# Substitutions in a minibinder against a STAS/SEC14 domain protein

The target is a STAS/SEC14 domain-containing protein from Bacillaceae.

Target sequence: MLEILPSKDMMTVAVRFSGKATQADADQLERYVAKHYGNNQKFNILAIIRDVDGTNLMGMISGLKFDAKRMNQFHKIAAVSDLQWVQSMANLGNMMPNLEVKAFAEKDLEKAWGWVITSGNGGM

Starting binder sequence: NPPPLTEKEIEKKMAAMFAPKPLLFYRGAIKKLKNAEKYSEKEVKSLKVDARFYRMAYIAYMVILNE

The predicted pose of the binder on its target:
Amino acid sequence: MLEILPSKDMMTVAVRFSGKATQADADQLERYVAKHYGNNQKFNILAIIRDVDGTNLMGMISGLKFDAKRMNQFHKIAAVSDLQWVQSMANLGNMMPNLEVKAFAEKDLEKAWGWVITSGNGGM
Amino acid sequence: NPPPLTEKEIEKKMAAMFAPKPLLFYRGAIKKLKNAEKYSEKEVKSLKVDARFYRMAYIAYMVILNE
């Protein structure tokens, strides 16, 4: 289940995942991103992840397909979760060029917002 | 001028490019688990979580690649 949340930054999509990650969740996120950013605007993601099983194959396939479509538009992804596998996901994502992924504990949500809206590498 | 890639072709290209990464991480976790006595119980538990996640990520890419 995916909920699109109010964002502190117009260039950042805030979402909450809970329970099963589904293809319908990926489709909802895709429709939102297409509407607000089109095919060329870079954006960030702040994702709050609660009670999600990181071993759901169908959810992972759907998420990776979304990633493939929007890869050129990603700038920074903040993953906010106390789930242990979320750090493993962040480690994998950081292997992609021009993308920064960072995991934060749930208590550090405000730090996640501060980081995700900050300009990336080479900047001040 | 060749036609632009379809969404399915993009998905397959990305899966082929990135599938080796989770496989590498999986193999690294398994190699450490073969020497589990060198690690604390907490570290072993973390390595098992990593191995399970990276194996699933690899499988997901391979499913996409073979669609």
């Amino acid at each position: 289940m995916l909920e699109i949340l109010p964002s502190k930054d117009m260039m950042t999509v805030a979402v909450r995942f809970s329970g099963k990650a589904t293809q319908a969740d990926a489709d909802q996120l895709e429709r939102y991103v297409a509407k607000h950013y089109g095919n060329n605007q870079k954006f960030n993601i702040l994702a709050i992840i609660r009670d999600v099983d990181g071993t759901n194959l169908m959810g992972m396939i759907s998420g990776l397909k979304f990633d493939a479509k929007r890869m050129n538009q990603f700038h920074k992804i903040a993953a906010v979760s106390d789930l242990q596998w979320v750090q493993s996901m962040a480690n994998l994502g950081n292997m992609m060029p021009n993308l920064e992924v960072k995991a934060f504990a749930e208590k550090d949500l405000e730090k996640a917002w501060g980081w995700v809206i900050t300009s990336g590498n080479g900047g001040m | 001028n060749p036609p632009p890639l379809t969404e399915k072709e993009i998905e397959k290209k990305m899966a082929a490019m990135f599938a080796p990464k989770p496989l590498l991480f999986y193999r690294g976790a398994i190699k450490k688990l073969k020497n589990a006595e060198k690690y604390s119980e907490k570290e072993v538990k973390s390595l098992k979580v990593d191995a399970r996640f990276y194996r699933m990520a690899y499988i997901a890419y391979m499913v996409i690649l073979n669609e």

None of these binders has been made or tested, so every structure and binding outcome here is computed rather than measured.

Candidate 1. Q: After changing the binder's isoleucine 10 to glutamine, does predicted binding go down? A: No, it stays about level. In the binder's first helix, Ile10 only grazes target Ala68, whereas the glutamine amide forms a hydrogen bond to that residue's backbone. The new bond may simply repay the cost of taking a polar group out of water. The starting design remains the incumbent, the best design so far.

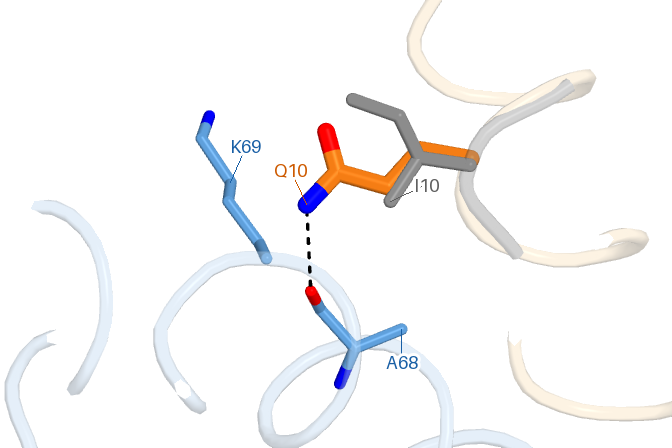
Isoleucine 10 to glutamine beside target Ala68 and Lys69, with the old side chain gray, the new one orange and target residues blue. These views use one predicted model apiece and draw its polar contacts as dashes; the text goes by what most predictions agree on, which may be fewer bonds.

Candidate 2. Q: Does glutamate 11 to leucine strengthen binding? A: Yes, it is predicted to. Glu11, in the binder's first helix, rests against target Lys65, while leucine also reaches Leu64 and Ala68, a largely nonpolar patch that probably suits it better. The pose shifts too: binder Met17 meets target Met95 and Met96, and binder Phe18 meets target Leu92. In exchange, binder Glu7 loses its salt bridge to target Lys69, and binder Lys21 and Pro22 leave target Met95 and Leu92, respectively. This candidate becomes the incumbent.

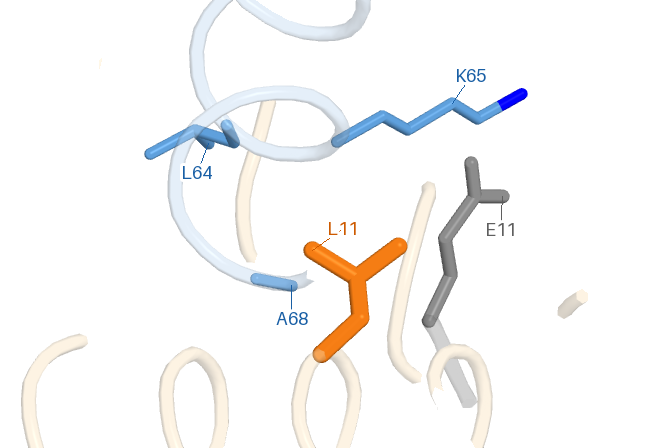
Glutamate 11 to leucine, with target Leu64, Lys65 and Ala68.

Candidate 3. Q: Which binds more strongly, the incumbent or a candidate with methionine 56 to asparagine and tyrosine 61 to glutamine? A: The incumbent, by a wide predicted margin. Both positions lie in the binder's second helix. Met56 lies against target Leu57 and Met60; asparagine keeps Met60 but trades Leu57 for contact with Gly54 and a hydrogen bond to its backbone. Binder position 61 loses target Leu64, and binder Pro22 loses target Met89. The new bond apparently cannot offset the combined disturbance, though neither substitution can be blamed alone.

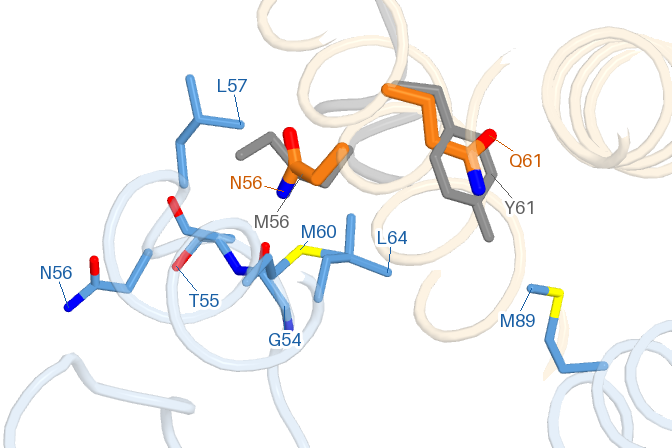
Methionine 56 to asparagine and tyrosine 61 to glutamine, with target Gly54, Leu57, Met60 and Leu64.

Candidate 4. Q: Would you expect aspartate 50 to arginine with phenylalanine 53 to tyrosine to loosen the binder's hold? A: Yes, the modelled hold loosens greatly. In the incumbent's second helix, Asp50 touches target Trp85 and hydrogen-bonds to its backbone, while binder Phe53 nestles among target Met60, Trp85 and Met89. The candidate has no reliable bound arrangement, so its contacts are unknown. Reversing a charge or pushing a hydroxyl into a greasy pocket could each be costly. Both substitutions are dropped.

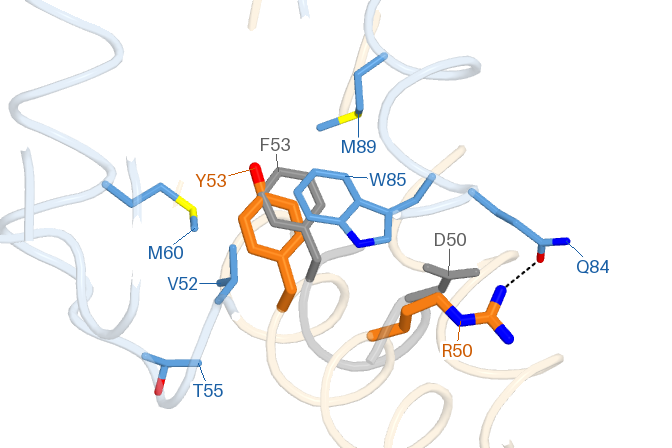
Aspartate 50 to arginine and phenylalanine 53 to tyrosine, with target Met60, Gln84, Trp85 and Met89.

Candidate 5. Q: Would isoleucine 10 to glutamine with proline 22 to leucine make a stronger or a weaker binder? A: Stronger, the prediction suggests. Binder Gln10 keeps isoleucine's contact with target Ala68 and adds Met71. Binder Leu22 touches target Met89 as proline does, but may steady the first helix by restoring a backbone hydrogen-bond donor. Nearby, binder Lys21 gains target Met95 and binder Phe25 gains target Leu92. Glutamine alone is neutral in the starting design, which hints at a role for leucine without isolating it. Both substitutions join the incumbent.

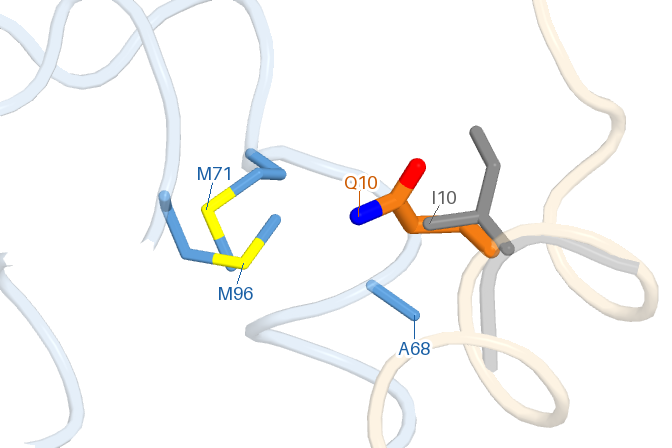
Isoleucine 10 to glutamine, with target Ala68, Met71 and Met96.

Candidate 6. Q: After glutamine 10 to phenylalanine and phenylalanine 18 to leucine, does binding fall? A: Yes, predicted binding falls. Binder Phe10 retains target Ala68 and Met71 and adds Met96, but binder Leu18 keeps only target Leu92, giving up Met95 and Met96. Binder Met17 also loses target Met95, while binder Asp50 gains target Gln84. A ring at position 10 seems unable to replace the coverage lost further along the first helix. The incumbent stays.

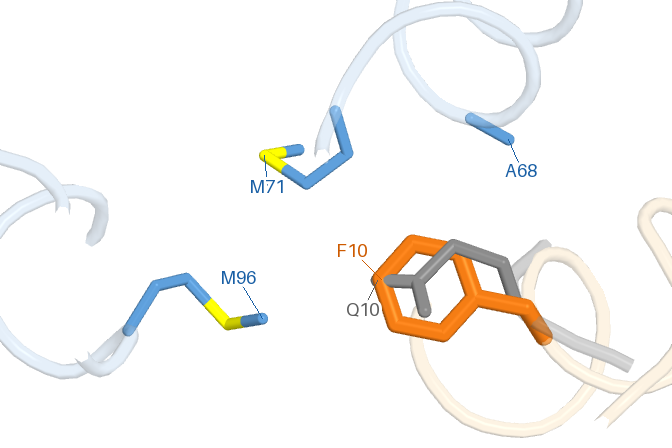
Glutamine 10 to phenylalanine, with target Ala68, Met71 and Met96.

Candidate 7. Q: Does methionine 14 to glutamine with phenylalanine 53 to tyrosine strengthen binding? A: No, computed binding gets far weaker. Met14, in the binder's first helix, leans on target Ala68 and Met71, and binder Phe53 on target Met60, Trp85 and Met89. The candidate cannot be placed on the target with confidence. Both substitutions add polarity at nonpolar contacts, a plausible cause. Tyr53 now features in two large losses, though never alone.

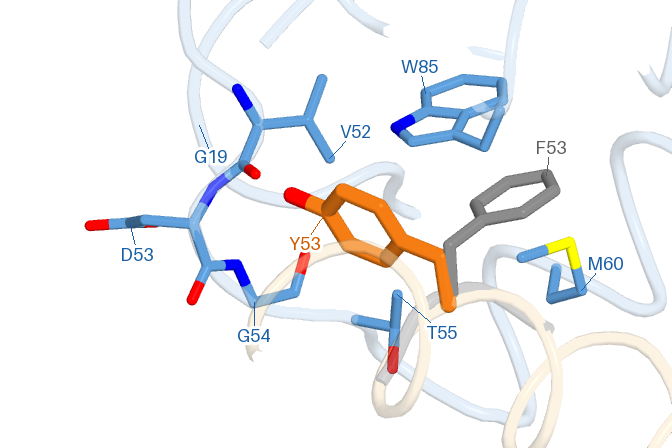
Phenylalanine 53 to tyrosine, overlaid on the earlier design's pose, with target Val52, Thr55, Met60 and Trp85.

Candidate 8. Q: How does alanine 60 to glycine rank against the incumbent? A: They look equivalent in predicted binding. The methyl group of Ala60, in the binder's second helix, touches target Met60; glycine has no side chain and only skims target Leu57, Ile61 and Leu64. That small contact appears dispensable in this setting, but with no gain, the incumbent keeps alanine.

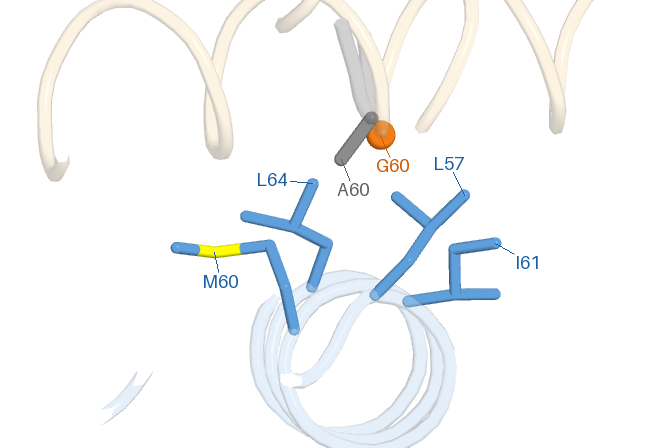
Alanine 60 to glycine, with target Leu57, Met60, Ile61 and Leu64.

Candidate 9. Q: Would you expect tyrosine 61 to leucine to loosen the hold? A: Yes, the predicted hold is much looser. Binder Tyr61 sits against target Leu64, and with leucine there is no trustworthy model of the complex. A nonpolar side chain might seem a natural partner for a target leucine, and the contacts do not explain so large a loss. The substitution is discarded.

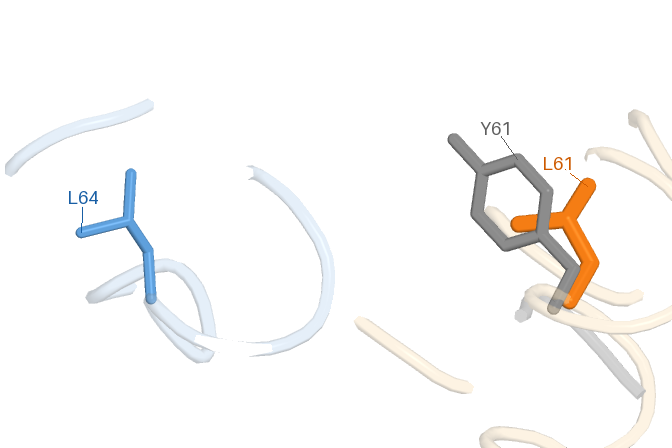
Tyrosine 61 to leucine, with target Leu64.

Candidate 10. Q: Would leucine 11 to tryptophan with phenylalanine 18 to valine be stronger or weaker? A: Far weaker, as modelled. Binder Leu11 spans target Leu64, Lys65 and Ala68, but tryptophan retains only Ala68. Binder Val18 scarcely reaches target Leu92 and misses Met95 and Met96. Binder Gln10 and Met14 also lose target Ala68. One side chain may be too bulky and the other too short for the first helix to lie flush, so neither is kept.

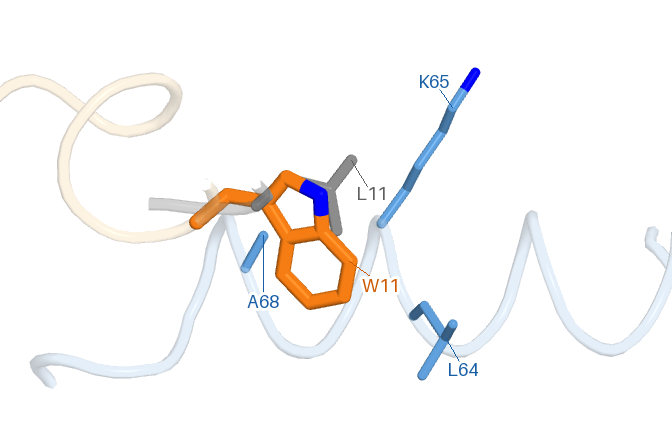
Leucine 11 to tryptophan, with target Leu64, Lys65 and Ala68.

Candidate 11. Q: After glutamate 7 to valine, does binding drop? A: No, it is predicted to stay about level. Early in the binder's first helix, Glu7 touches target Lys69, and valine touches both Lys65 and Lys69. The incumbent already lacks the original salt bridge, which may be why removing the charge costs little. Glu7 stays.

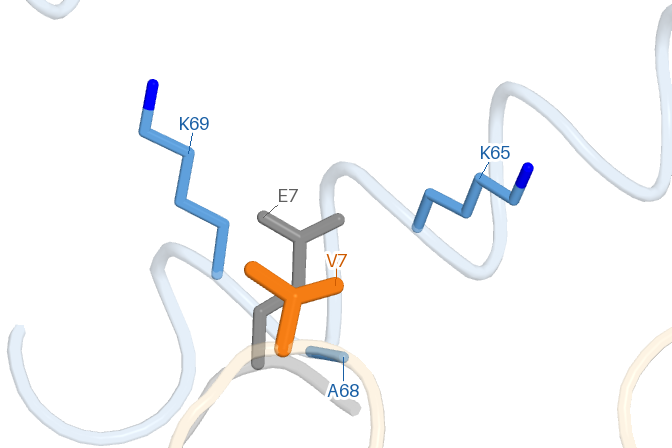
Glutamate 7 to valine, with target Lys65, Ala68 and Lys69.

Candidate 12. Q: Does phenylalanine 25 to leucine with tyrosine 61 to glutamine strengthen binding? A: Yes, computed binding strengthens. In the binder's first helix, Phe25 contacts target Ser88 and Leu92, whereas leucine keeps only Ser88. Binder Gln61 just brushes target Leu64, tyrosine's packing partner. Elsewhere, binder Met14 gains target Met96 and binder Gln10 loses target Met71. These contacts do not readily explain the gain, although smaller side chains might let the helices settle differently. Gln61 also appears in candidate 3, so its company seems to matter. Both substitutions enter the incumbent.

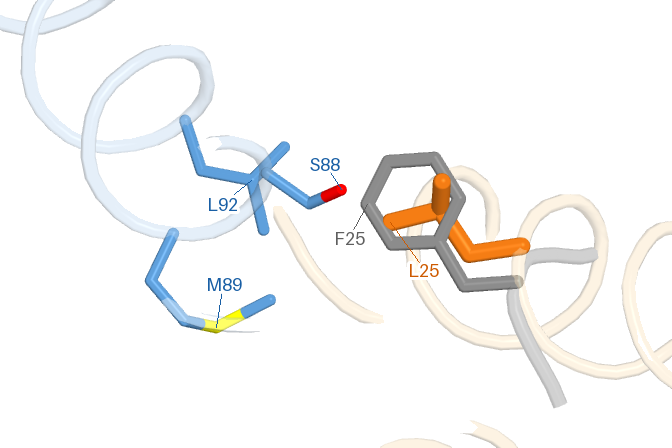
Phenylalanine 25 to leucine, with target Ser88, Met89 and Leu92.

Candidate 13. Q: Set phenylalanine 18 to isoleucine with tyrosine 54 to asparagine against the incumbent: which binds more strongly? A: The incumbent is predicted to be far stronger. Binder Phe18 covers target Leu92, Met95 and Met96, while isoleucine only grazes Leu92. In the binder's second helix, Tyr54 lies against target Trp85, Ser88 and Met89 and hydrogen-bonds to Ser88; asparagine manages only a faint touch on Met89. Removing both rings probably leaves much of this nonpolar surface uncovered.

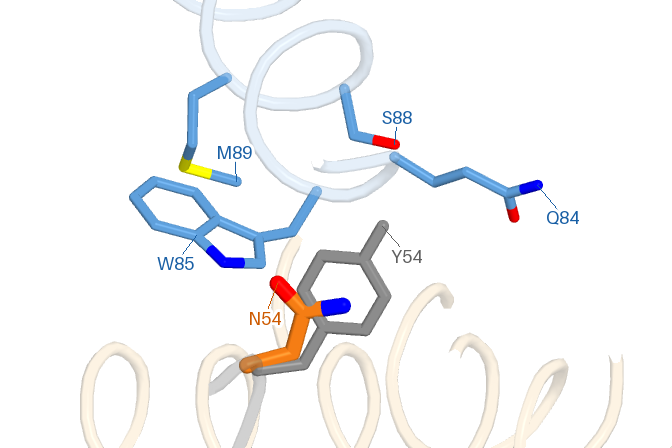
Tyrosine 54 to asparagine, with target Gln84, Trp85, Ser88 and Met89.

Candidate 14. Q: Would you expect methionine 14 to aspartate with glutamine 61 to tryptophan to loosen the hold? A: Yes, the computed hold loosens sharply. In the incumbent, Met14 fits against target Ala68, Met71 and Met96, while binder Gln61 hardly reaches target Leu64. No dependable bound structure emerges for the candidate. Burying a charge among methionines is likely to be costly, though tryptophan's bulk could also contribute. Neither is carried forward.

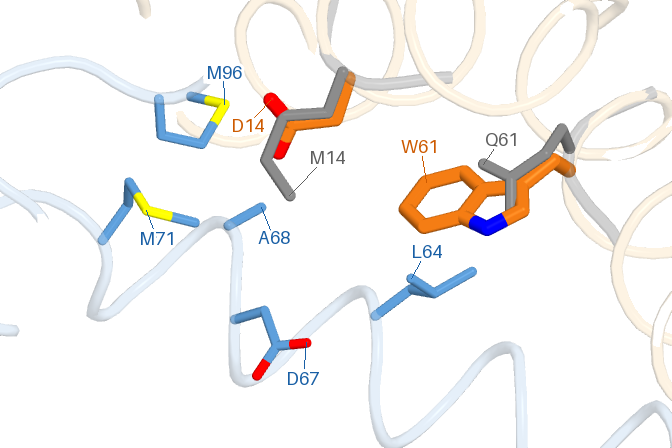
Methionine 14 to aspartate and glutamine 61 to tryptophan, overlaid on the earlier design's pose, with target Leu64, Ala68, Met71 and Met96.

Candidate 15. Q: Would methionine 56 to valine give a stronger or a weaker binder? A: Neither; the predictions are about equal. Binder Met56 contacts target Leu57 and Met60, and the shorter, branched valine keeps Leu57 while exchanging Met60 for Thr55. The position appears not to need methionine's reach, but the incumbent is unchanged.

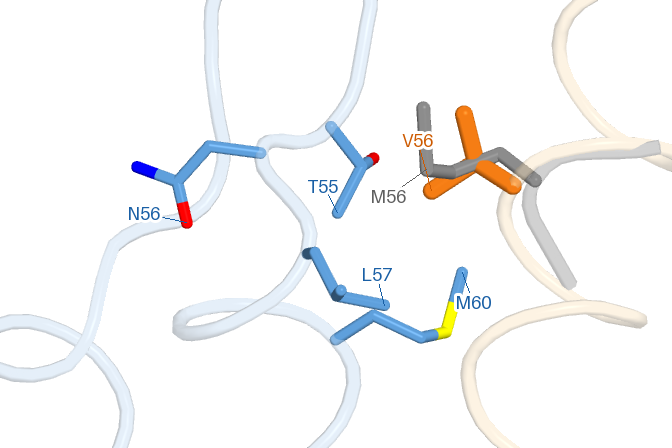
Methionine 56 to valine, with target Thr55, Leu57 and Met60.

Candidate 16. Q: After methionine 56 to glycine, does binding go down? A: No, modelled binding stays about level. Glycine gives up the packing against target Leu57 and Met60 and makes only glancing contact with target Gly54. A visible contact, it seems, can contribute little, which also suggests that losing binder Met56's packing is not enough to explain candidate 3. Methionine is retained.

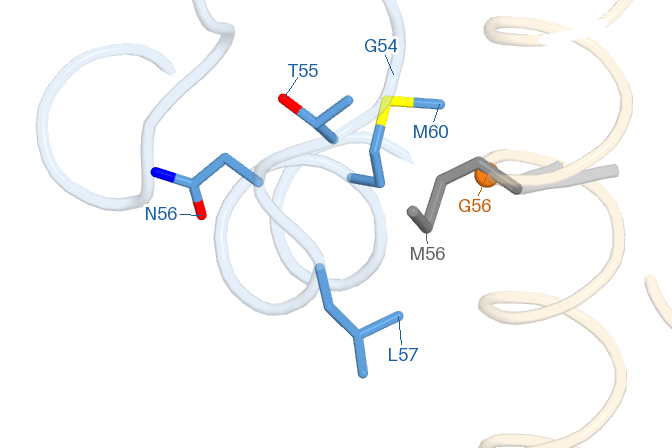
Methionine 56 to glycine, with target Gly54, Leu57 and Met60.

Candidate 17. Q: Does alanine 60 to glycine strengthen the present incumbent's binding? A: No, predicted binding gets far weaker. Binder Ala60 only lightly touches target Leu57, Met60, Ile61 and Leu64, yet the glycine version finds no convincing placement. The same substitution is neutral in candidate 8, before the binder acquires Leu25 and Gln61. Contacts do not explain the difference; perhaps this version is less able to tolerate glycine's flexibility in a helix. Alanine stays.

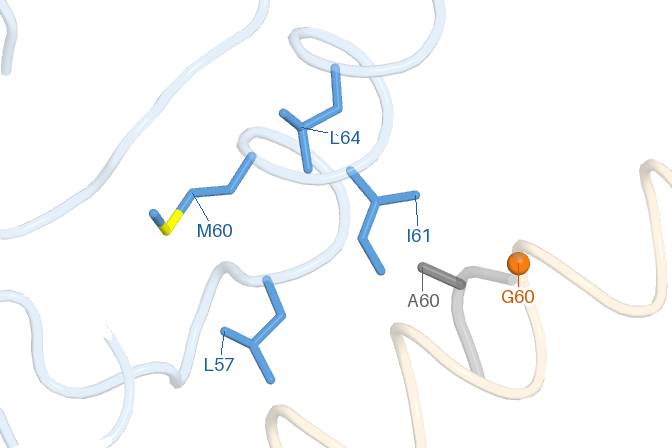
Alanine 60 to glycine, with target Leu57, Met60, Ile61 and Leu64.

Candidate 18. Q: Which binds more strongly, the incumbent or glutamine 10 to isoleucine with tyrosine 54 to serine? A: The incumbent, according to the prediction. Either residue at binder position 10 contacts target Ala68, but serine loses tyrosine's packing against target Trp85, Ser88 and Met89, along with its hydrogen bond. Binder Leu22 also loses target Met89, while binder Glu7 gains target Ala68. The missing ring is the likelier cause, though the pairing leaves that unproven.

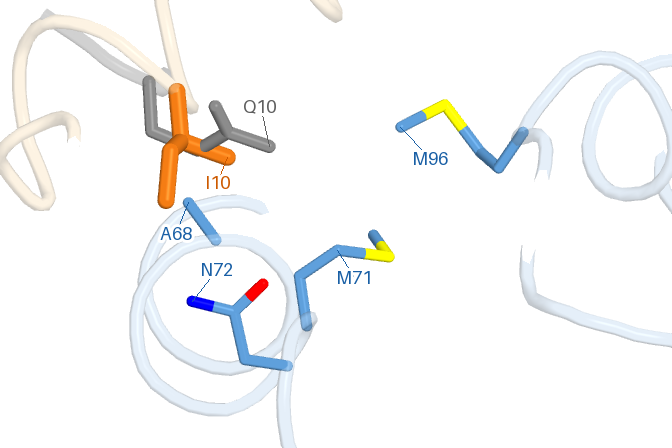
Glutamine 10 to isoleucine, with target Ala68, Met71, Asn72 and Met96.

The best design overall is candidate 12, predicted to bind far better than the start, with a confidently modelled interface. It carries isoleucine 10 to glutamine, glutamate 11 to leucine, proline 22 to leucine, phenylalanine 25 to leucine and tyrosine 61 to glutamine.

Final binder sequence: NPPPLTEKEQLKKMAAMFAPKLLLLYRGAIKKLKNAEKYSEKEVKSLKVDARFYRMAYIAQMVILNE

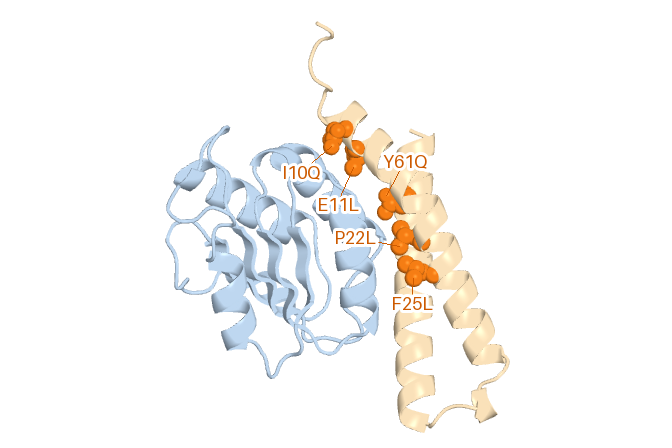
The whole final complex, with the target pale blue, the binder pale orange and side chains that differ from the start as orange spheres.

The predictions favor a binder that covers this target's methionine- and leucine-rich surface with well-fitted nonpolar side chains. On the first helix, that means leucine at 11 against target Leu64, Lys65 and Ala68, the only gain traced to a single substitution. It also means methionine at 14 against target Ala68, Met71 and Met96, and phenylalanine at 18 across target Leu92, Met95 and Met96. On the second helix, they favor phenylalanine at 53 among target Met60, Trp85 and Met89, tyrosine at 54 for packing and a hydrogen bond to target Ser88, and aspartate at 50 for a bond to the backbone of target Trp85. Support for these last five positions comes from paired substitutions.

The predictions also favor binder Gln10 with Leu22, and Leu25 with Gln61, as pairs, while position 7 tolerates valine and position 56 tolerates valine or glycine. They argue against adding polarity at 14 or 53, shrinking the rings at 18 or 54, and placing tryptophan at 11 or arginine at 50, again on paired evidence. Leucine at 61 and glycine at 60 can each cause a large predicted loss alone, and the glycine shows that a substitution tolerated in one design needs checking again in the next.